The target is a Paracoccaceae protein annotated as 5-aminolevulic acid synthase, possibly just one domain of it. Its site combines a largely hydrophobic helical surface with neighbouring strand and loop residues.

Target sequence: MSLRAITILSLTLLAAPALAQTATVETAKLGKSQVTLTAHSFLTPEELQTLRLVMTNKQALSVFLPGKPANFSALAVSPSEGFIRGGKPVASAAAVADLPDVDTARLNALQSCDKARAKASEPCVVVLEVGPAKKK

Starting nanobody sequence: QVQLAETGGGLVQPGGARTLSCAASESISSFNVMGWYRQAPGKPRELVAEISDDGSTDYGDSLKGRFTISRDNAANTVNLQMNNLAPEDTALYYCNAIRVSGLLLDNYWGQGTQVTVSS

Structure prediction before any mutation:
Amino acid sequence: MSLRAITILSLTLLAAPALAQTATVETAKLGKSQVTLTAHSFLTPEELQTLRLVMTNKQALSVFLPGKPANFSALAVSPSEGFIRGGKPVASAAAVADLPDVDTARLNALQSCDKARAKASEPCVVVLEVGPAKKK
Amino acid sequence: QVQLAETGGGLVQPGGARTLSCAASESISSFNVMGWYRQAPGKPRELVAEISDDGSTDYGDSLKGRFTISRDNAANTVNLQMNNLAPEDTALYYCNAIRVSGLLLDNYWGQGTQVTVSS
Repeated sequence: MSLRAITILSLTLLAAPALAQTATVETAKLGKSQVTLTAHSFLTPEELQTLRLVMTNKQALSVFLPGKPANFSALAVSPSEGFIRGGKPVASAAAVADLPDVDTARLNALQSCDKARAKASEPCVVVLEVGPAKKK
Repeated sequence: QVQLAETGGGLVQPGGARTLSCAASESISSFNVMGWYRQAPGKPRELVAEISDDGSTDYGDSLKGRFTISRDNAANTVNLQMNNLAPEDTALYYCNAIRVSGLLLDNYWGQGTQVTVSS
């Protein structure tokens, strides 16, 4: 995504990187797990409040994304659809748990979400990831 | 509309014991997690104990062994047994309940019951 030279007559479908809306990354250690929230601007206050609660409550996390502390989980949503709308779960949102590594968790969540989303909806992105807490 | 009601607070002497109870306006089996938090003046609210629907428990740091959480399905309460109480346990104690339905998570709080341990 280029930008803005003043008069570019041929506006191709090229876009400058979608950096107009910077997502904030928040991490927390919760027991033996590390939880990473990518707080995209499309997330509603209700959705953000839900994700922040599971980042701070070990039992809630274990119900929301059930998996062993040594393993990896992810939640993917379409920016067009989210995961809570009108107080109800969104069917395209995909939570996967208990995978052997973060790349597998991300891929499985994205694939399930992209398969379930409406054709006109934006491609899915990962909003929450869980894995083992790093030693330091 | 879910309501949680705490009972059992009050004044207690150091070394004493007390049981707090949380009654819910619905069956406690409808919640995935129930628990107790506390807040002392000028301090952030902190986890005391929580119990999930499969019976798994978790406790705040240094509280396991003195404090025990349990479900009482017959009374429809979640109880916190507190032993060997000390002045630093003085706080407002809140009941909490969490219900998860798919990716929807509802979080409920009681109004709290005061526990005061005299010095």

Structures and outcomes are computed, not measured: each shift in binding reflects how a variant's predicted interface is rated. Numbering is sequential along each chain. Every change is to the binder, starting from the incumbent, the best design so far, which stays unless replaced.

Q: Binder Ser52 in CDR2 rests against target Gln59, and Asn107 in CDR3 against target Leu53. What is the verdict on p.Ser52Thr + p.Asn107Leu?

A: Unfavourable; predicted binding falls sharply. No reliable pose emerges to show which change is responsible.

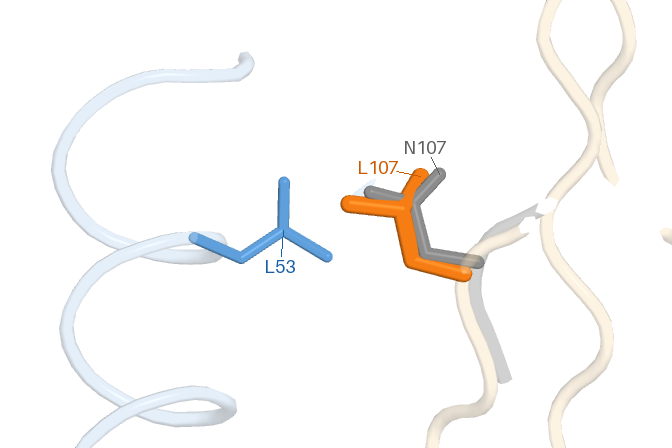
Binder p.Asn107Leu beside target Leu53, with the old side chain gray, the new orange and target residues blue. Dashes in these pictures mark polar contacts in a single prediction; some don't hold up in repeat predictions, and the text doesn't count them.

Q: Binder Val33 in CDR1 touches target Gln59, while Leu103 in CDR3 nestles among target Phe64, Leu75, Phe83 and Ala93. Could p.Val33Pro + p.Leu103Ile boost affinity?

A: No, it is predicted to reduce binding greatly, leaving the pose uncertain. Proline may distort CDR1, or isoleucine's branching may fit the hydrophobic pocket poorly.

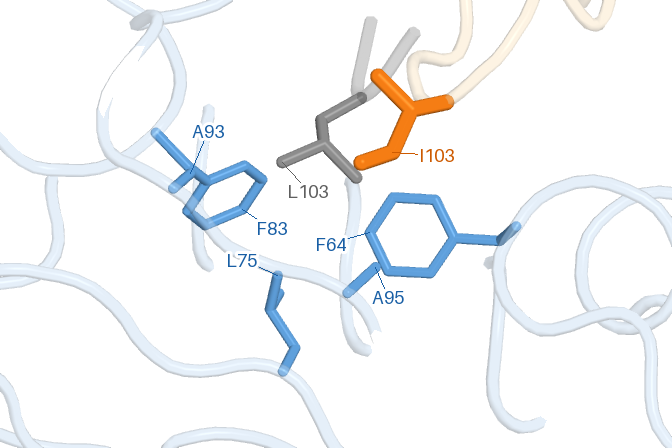
Binder p.Leu103Ile among target Phe64, Leu75 and Phe83.

Q: Binder Thr57 in CDR2 grazes target Gln59, and Ile98 in CDR3 grazes target Asn57 and Ala60. How would you characterise p.Thr57Val + p.Ile98Phe?

A: Severely impaired binding is predicted, without a dependable pose. The aromatic ring may crowd the interface.

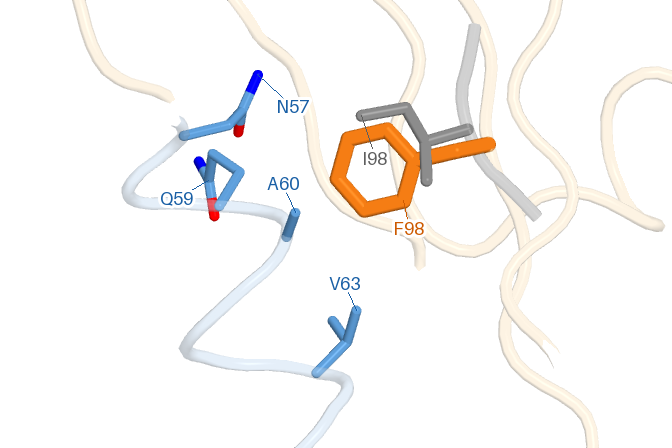
Binder p.Ile98Phe near target Asn57 and Ala60.

Q: Binder Ser52 and Asn107 still meet target Gln59 and Leu53, respectively. Does p.Ser52Gln + p.Asn107Met give tighter, looser or the same binding?

A: Much looser, in the prediction. Placement is unclear, but either longer side chain may lack room.

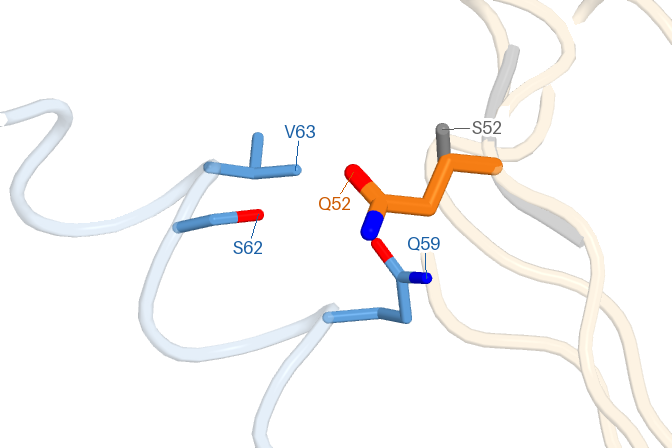
Binder p.Ser52Gln near target Gln59, overlaid on the incumbent's pose.

Q: Binder Ser56 in CDR2 brushes target Gln59, and Val100 in CDR3 lies against target Val63. Is p.Ser56Thr + p.Val100Ile harmful or helpful?

A: Helpful to predicted binding, and both changes carry forward. Thr56 presses against target Gln59 and forms a backbone hydrogen bond with it. Ile100 covers target Ala60 as well as Val63, although binder Leu103 leaves target Ala93. Either added methyl group may fill spare space.

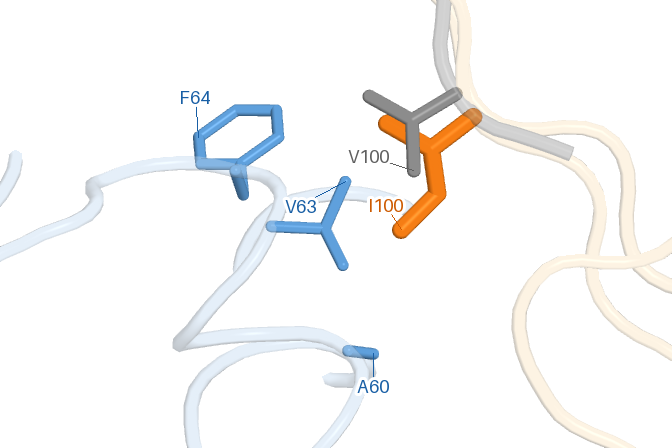
Binder p.Val100Ile beside target Ala60, Val63 and Phe64.

Q: Binder Ile51 in CDR2 skims target Gln59, while Leu103 contacts target Phe64, Leu75 and Phe83. What does p.Ile51Asn + p.Leu103Lys do to the interaction?

A: It greatly loosens the modelled interaction, and no clear pose remains. Burying lysine's charge is probably costly, and asparagine may unsettle the nanobody's core.

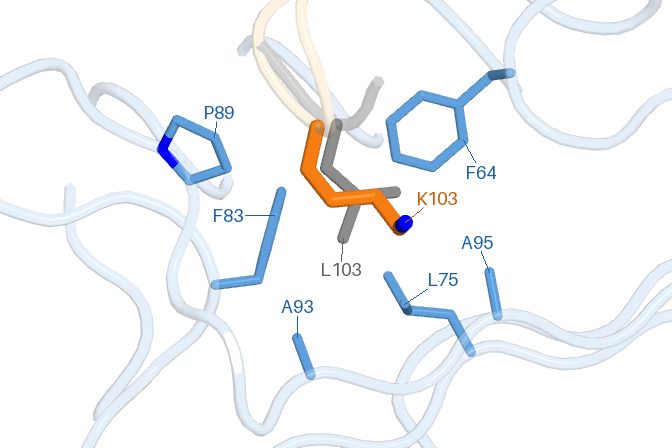
Binder p.Leu103Lys among target Phe64, Leu75 and Phe83.

Q: Binder Thr56 touches and hydrogen-bonds to target Gln59, while Leu104 in CDR3 meets target loop residues Ile84 and Pro89. What verdict does p.Thr56Asp + p.Leu104Tyr earn?

A: Unfavourable; predicted binding goes down. Asp56 keeps the backbone bond but loses the packing. Tyr104 adds target Gly87, and binder Leu103 regains target Ala93. The lost packing or new charge may outweigh these gains.

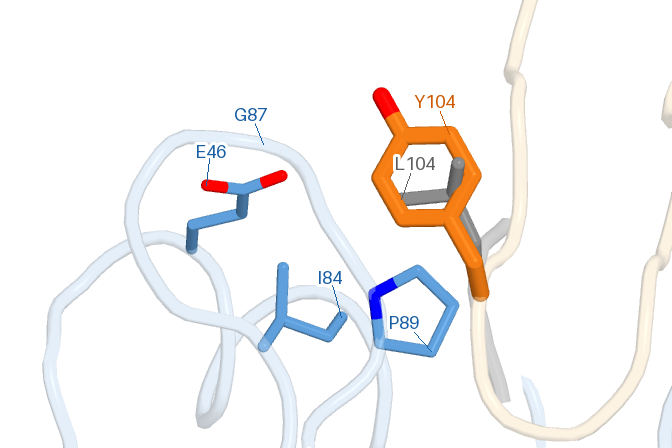
Binder p.Leu104Tyr beside target Ile84, Gly87 and Pro89.

Q: Binder Thr57 scarcely reaches target Gln59, and Leu104 leans on target Ile84 and Pro89. Could p.Thr57Ser + p.Leu104Tyr boost affinity?

A: No, expected binding drops steeply, with no trustworthy pose. Tyr104 now features in two setbacks, suggesting it suits this loop poorly, though neither trial isolates it.

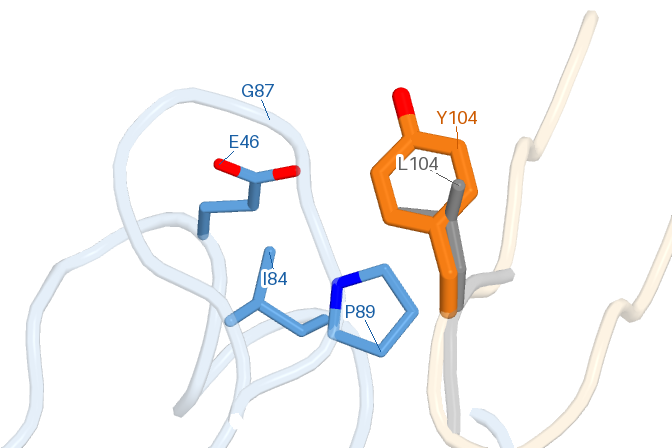
Binder p.Leu104Tyr with target Glu46, Ile84 and Pro89.

Q: Binder Val33 and Thr56 both touch target Gln59, Thr56 also through a backbone hydrogen bond. What is the outcome of p.Val33Leu + p.Thr56Ser?

A: Heavily impaired binding is predicted, and the pose is unresolved. Leucine may be too bulky, while serine gives up a possibly useful methyl group.

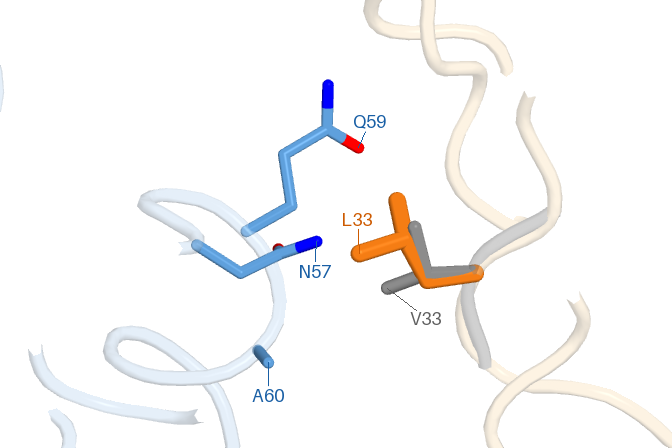
Binder p.Val33Leu near target Gln59, overlaid on the incumbent's pose.

Q: Binder Ser52 has packing and a backbone hydrogen bond with target Gln59, while Leu105 in CDR3 covers target Thr50 and Leu53. Is p.Ser52Ala + p.Leu105Gly tighter, looser or the same?

A: Tighter, as modelled, and this becomes the incumbent. Ala52 keeps serine's contacts, and Gly105 trades packing for a backbone hydrogen bond to target Thr50. Binder Ile98 and Ile100 gain packing against target Asn57 and Phe64, respectively, while framework Tyr37 loses its hydrogen bond to target Asn57. Glycine may let CDR3 settle closer, though Ala52 could also contribute.

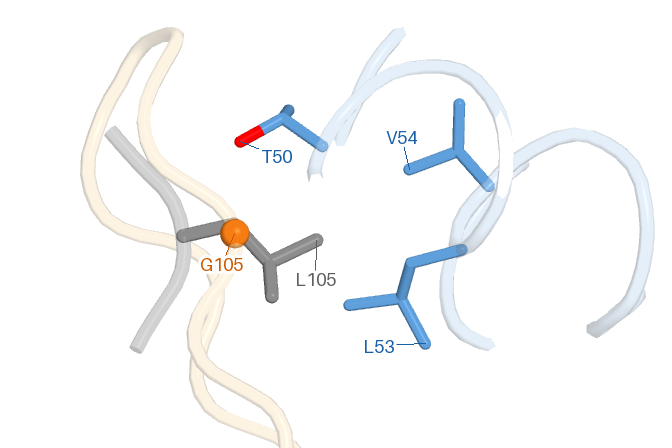
Binder p.Leu105Gly beside target Thr50 and Leu53.

Q: Binder Ile98 now contacts target Leu53, Asn57 and Ala60, and Leu103 contacts target Phe64, Leu75 and Phe83. Does p.Ile98Tyr + p.Leu103Arg harm or help the complex?

A: It is predicted to harm it badly. No convincing pose forms, plausibly because arginine brings charge to a nonpolar pocket or tyrosine crowds the helices.

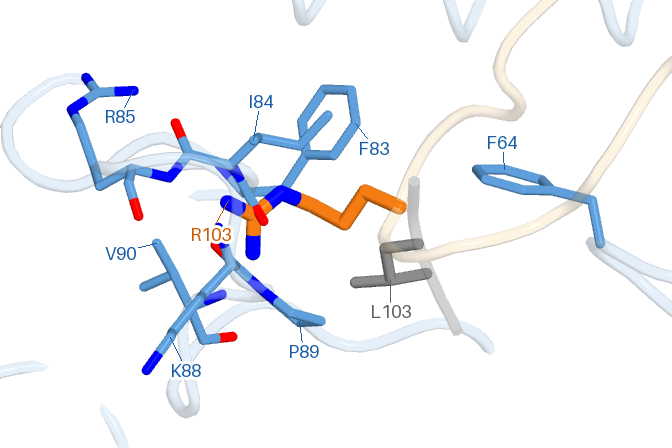
Binder p.Leu103Arg near target Phe64 and Phe83, overlaid on the incumbent's pose.

Q: Binder Ile98 sits against target Leu53, Asn57 and Ala60, and Ile100 against target Ala60, Val63 and Phe64. What does p.Ile98Lys + p.Ile100Thr do?

A: It markedly loosens the predicted interaction, leaving placement uncertain. Both changes add polarity, which may weaken hydrophobic packing.

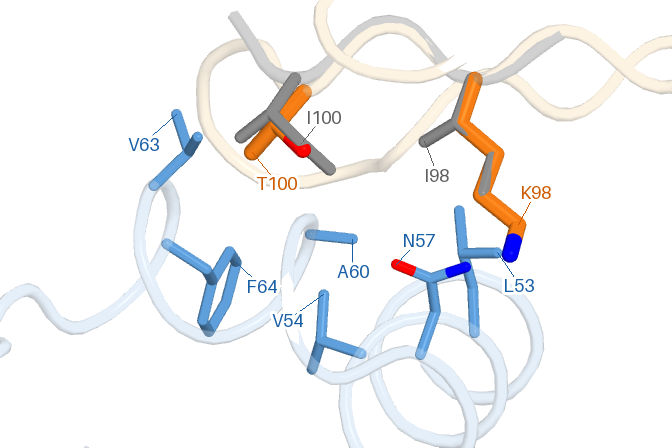
Binder p.Ile98Lys + p.Ile100Thr near target Leu53, Ala60 and Phe64, overlaid on the incumbent's pose.

Q: Binder Ile98 has those same contacts, and the Gly105 backbone bonds to target Thr50. What verdict would you give p.Ile98Lys + p.Gly105Leu?

A: Favourable; predicted binding rises, and both changes are kept. The pose shifts: Lys98 only grazes target Gln49 and Leu53, while the restored Leu105 rests on target Gln49 and Thr50. Binder Asn32 in CDR1 moves from target Val63 to Asn57 and Ala60, forming a backbone hydrogen bond to Asn57. Binder Val33 leaves target Gln59, and binder Glu50 loses its bond to target Asn57. The new seating may explain the gain. Tolerance of Lys98 here also casts suspicion on Thr100 in the previous trial.

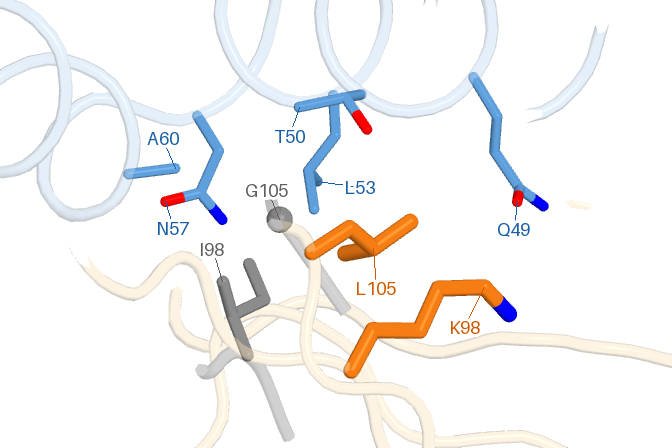
Binder p.Ile98Lys + p.Gly105Leu beside target Gln49, Thr50 and Leu53.

Q: Binder Asn32 hydrogen-bonds to target Asn57 and touches target Leu53 and Ala60, while Leu103 now meets only target Phe64. Could p.Asn32Lys + p.Leu103Gly boost affinity?

A: No, computed binding is far weaker, with no reliable pose. Lysine probably cannot reproduce asparagine's bonding, and glycine offers the pocket no side chain.

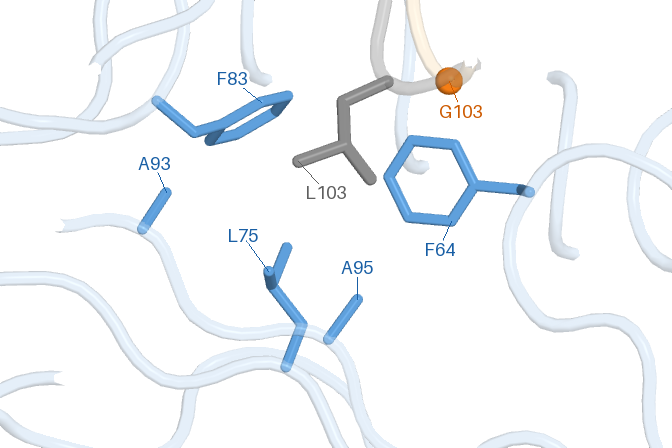
Binder p.Leu103Gly near target Phe64, overlaid on the incumbent's pose.

Q: Binder Ile100 spans target Leu53, Val54, Ala60, Val63 and Phe64, and Leu105 meets target Gln49 and Thr50. How would you characterise p.Ile100Phe + p.Leu105Arg?

A: Predicted binding is greatly impaired, and the pose is doubtful. Phenylalanine may overfill a snug site, or arginine may sit poorly against the helix.

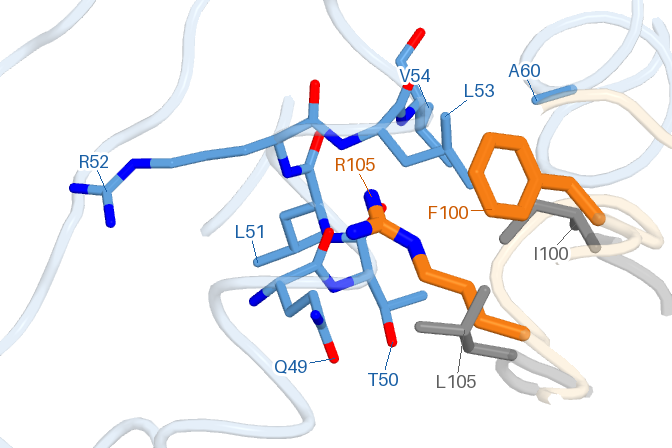
Binder p.Ile100Phe + p.Leu105Arg near target Thr50 and Leu53, overlaid on the incumbent's pose.

Q: Binder Asn32 bonds to target Asn57, while Lys98 brushes target Gln49 and Leu53. Is p.Asn32Gln + p.Lys98Phe tighter, looser or the same?

A: Far looser, by prediction, without a settled pose. Glutamine's extra length may misplace the amide, and an aromatic at 98 again accompanies a loss.

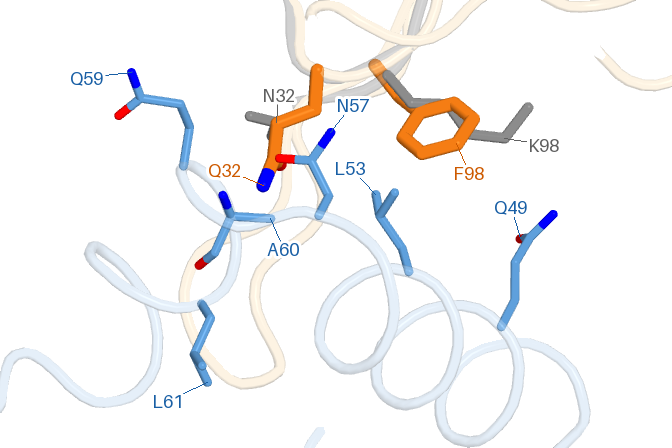
Binder p.Asn32Gln + p.Lys98Phe near target Leu53 and Asn57, overlaid on the incumbent's pose.

Q: Binder Leu103 touches target Phe64, and Asn107 just reaches target Gln49. Is p.Leu103Phe + p.Asn107Asp harmful or helpful?

A: Neither; predicted binding is roughly level, so the incumbent stays. Phe103 contacts target Phe64, Leu75, Phe83, Pro89, Ala93 and Ala95, while Asp107 makes no consistent contact. The broader packing does not explain the flat result, unless aspartate offsets it.

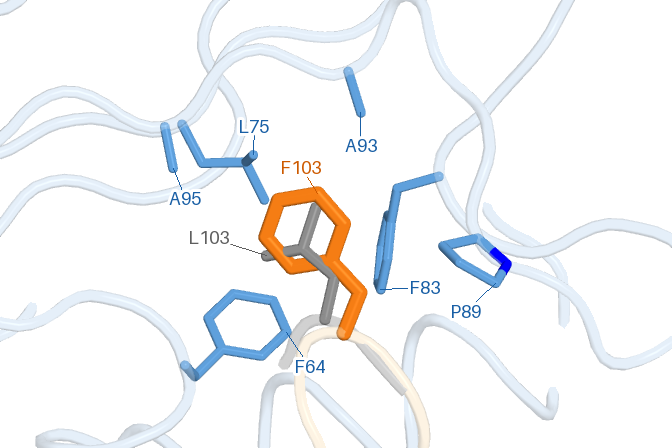
Binder p.Leu103Phe among target Phe64, Leu75 and Phe83.

The best design overall carries p.Ser52Ala + p.Ser56Thr + p.Ile98Lys + p.Val100Ile. Its interface is confidently modelled, and its predicted binding is far better than the starting design's.

Final sequence: QVQLAETGGGLVQPGGARTLSCAASESISSFNVMGWYRQAPGKPRELVAEIADDGTTDYGDSLKGRFTISRDNAANTVNLQMNNLAPEDTALYYCNAKRISGLLLDNYWGQGTQVTVSS

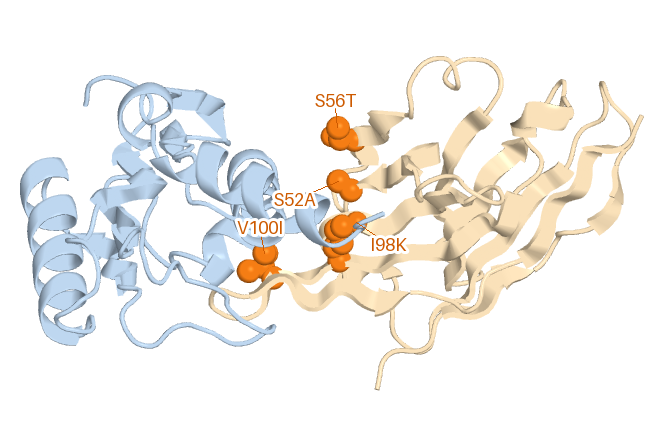
The final complex, with the target pale blue, the binder pale orange and side chains that differ from the start as orange spheres.

The predictions favour a hydrophobic CDR3 supported by polar contacts to target Asn57. Binder Ile100 covers the helical patch from target Leu53 to Phe64, and Leu103 meets target Phe64, where phenylalanine also appears tolerable. Binder Leu104 lies along the target loop from Ile84 to Pro89. Position 105 engages target Thr50 through either leucine's side chain or glycine's backbone, depending on the pose. The short polar side chains of binder Asn32 and Asp53 hydrogen-bond to target Asn57.

Because changes come in pairs, individual blame is tentative. Still, the predictions favour avoiding positive charge, isoleucine or glycine at binder position 103, polar or aromatic residues at 100, aromatics at 98 and 104, and longer side chains at 32 and 52.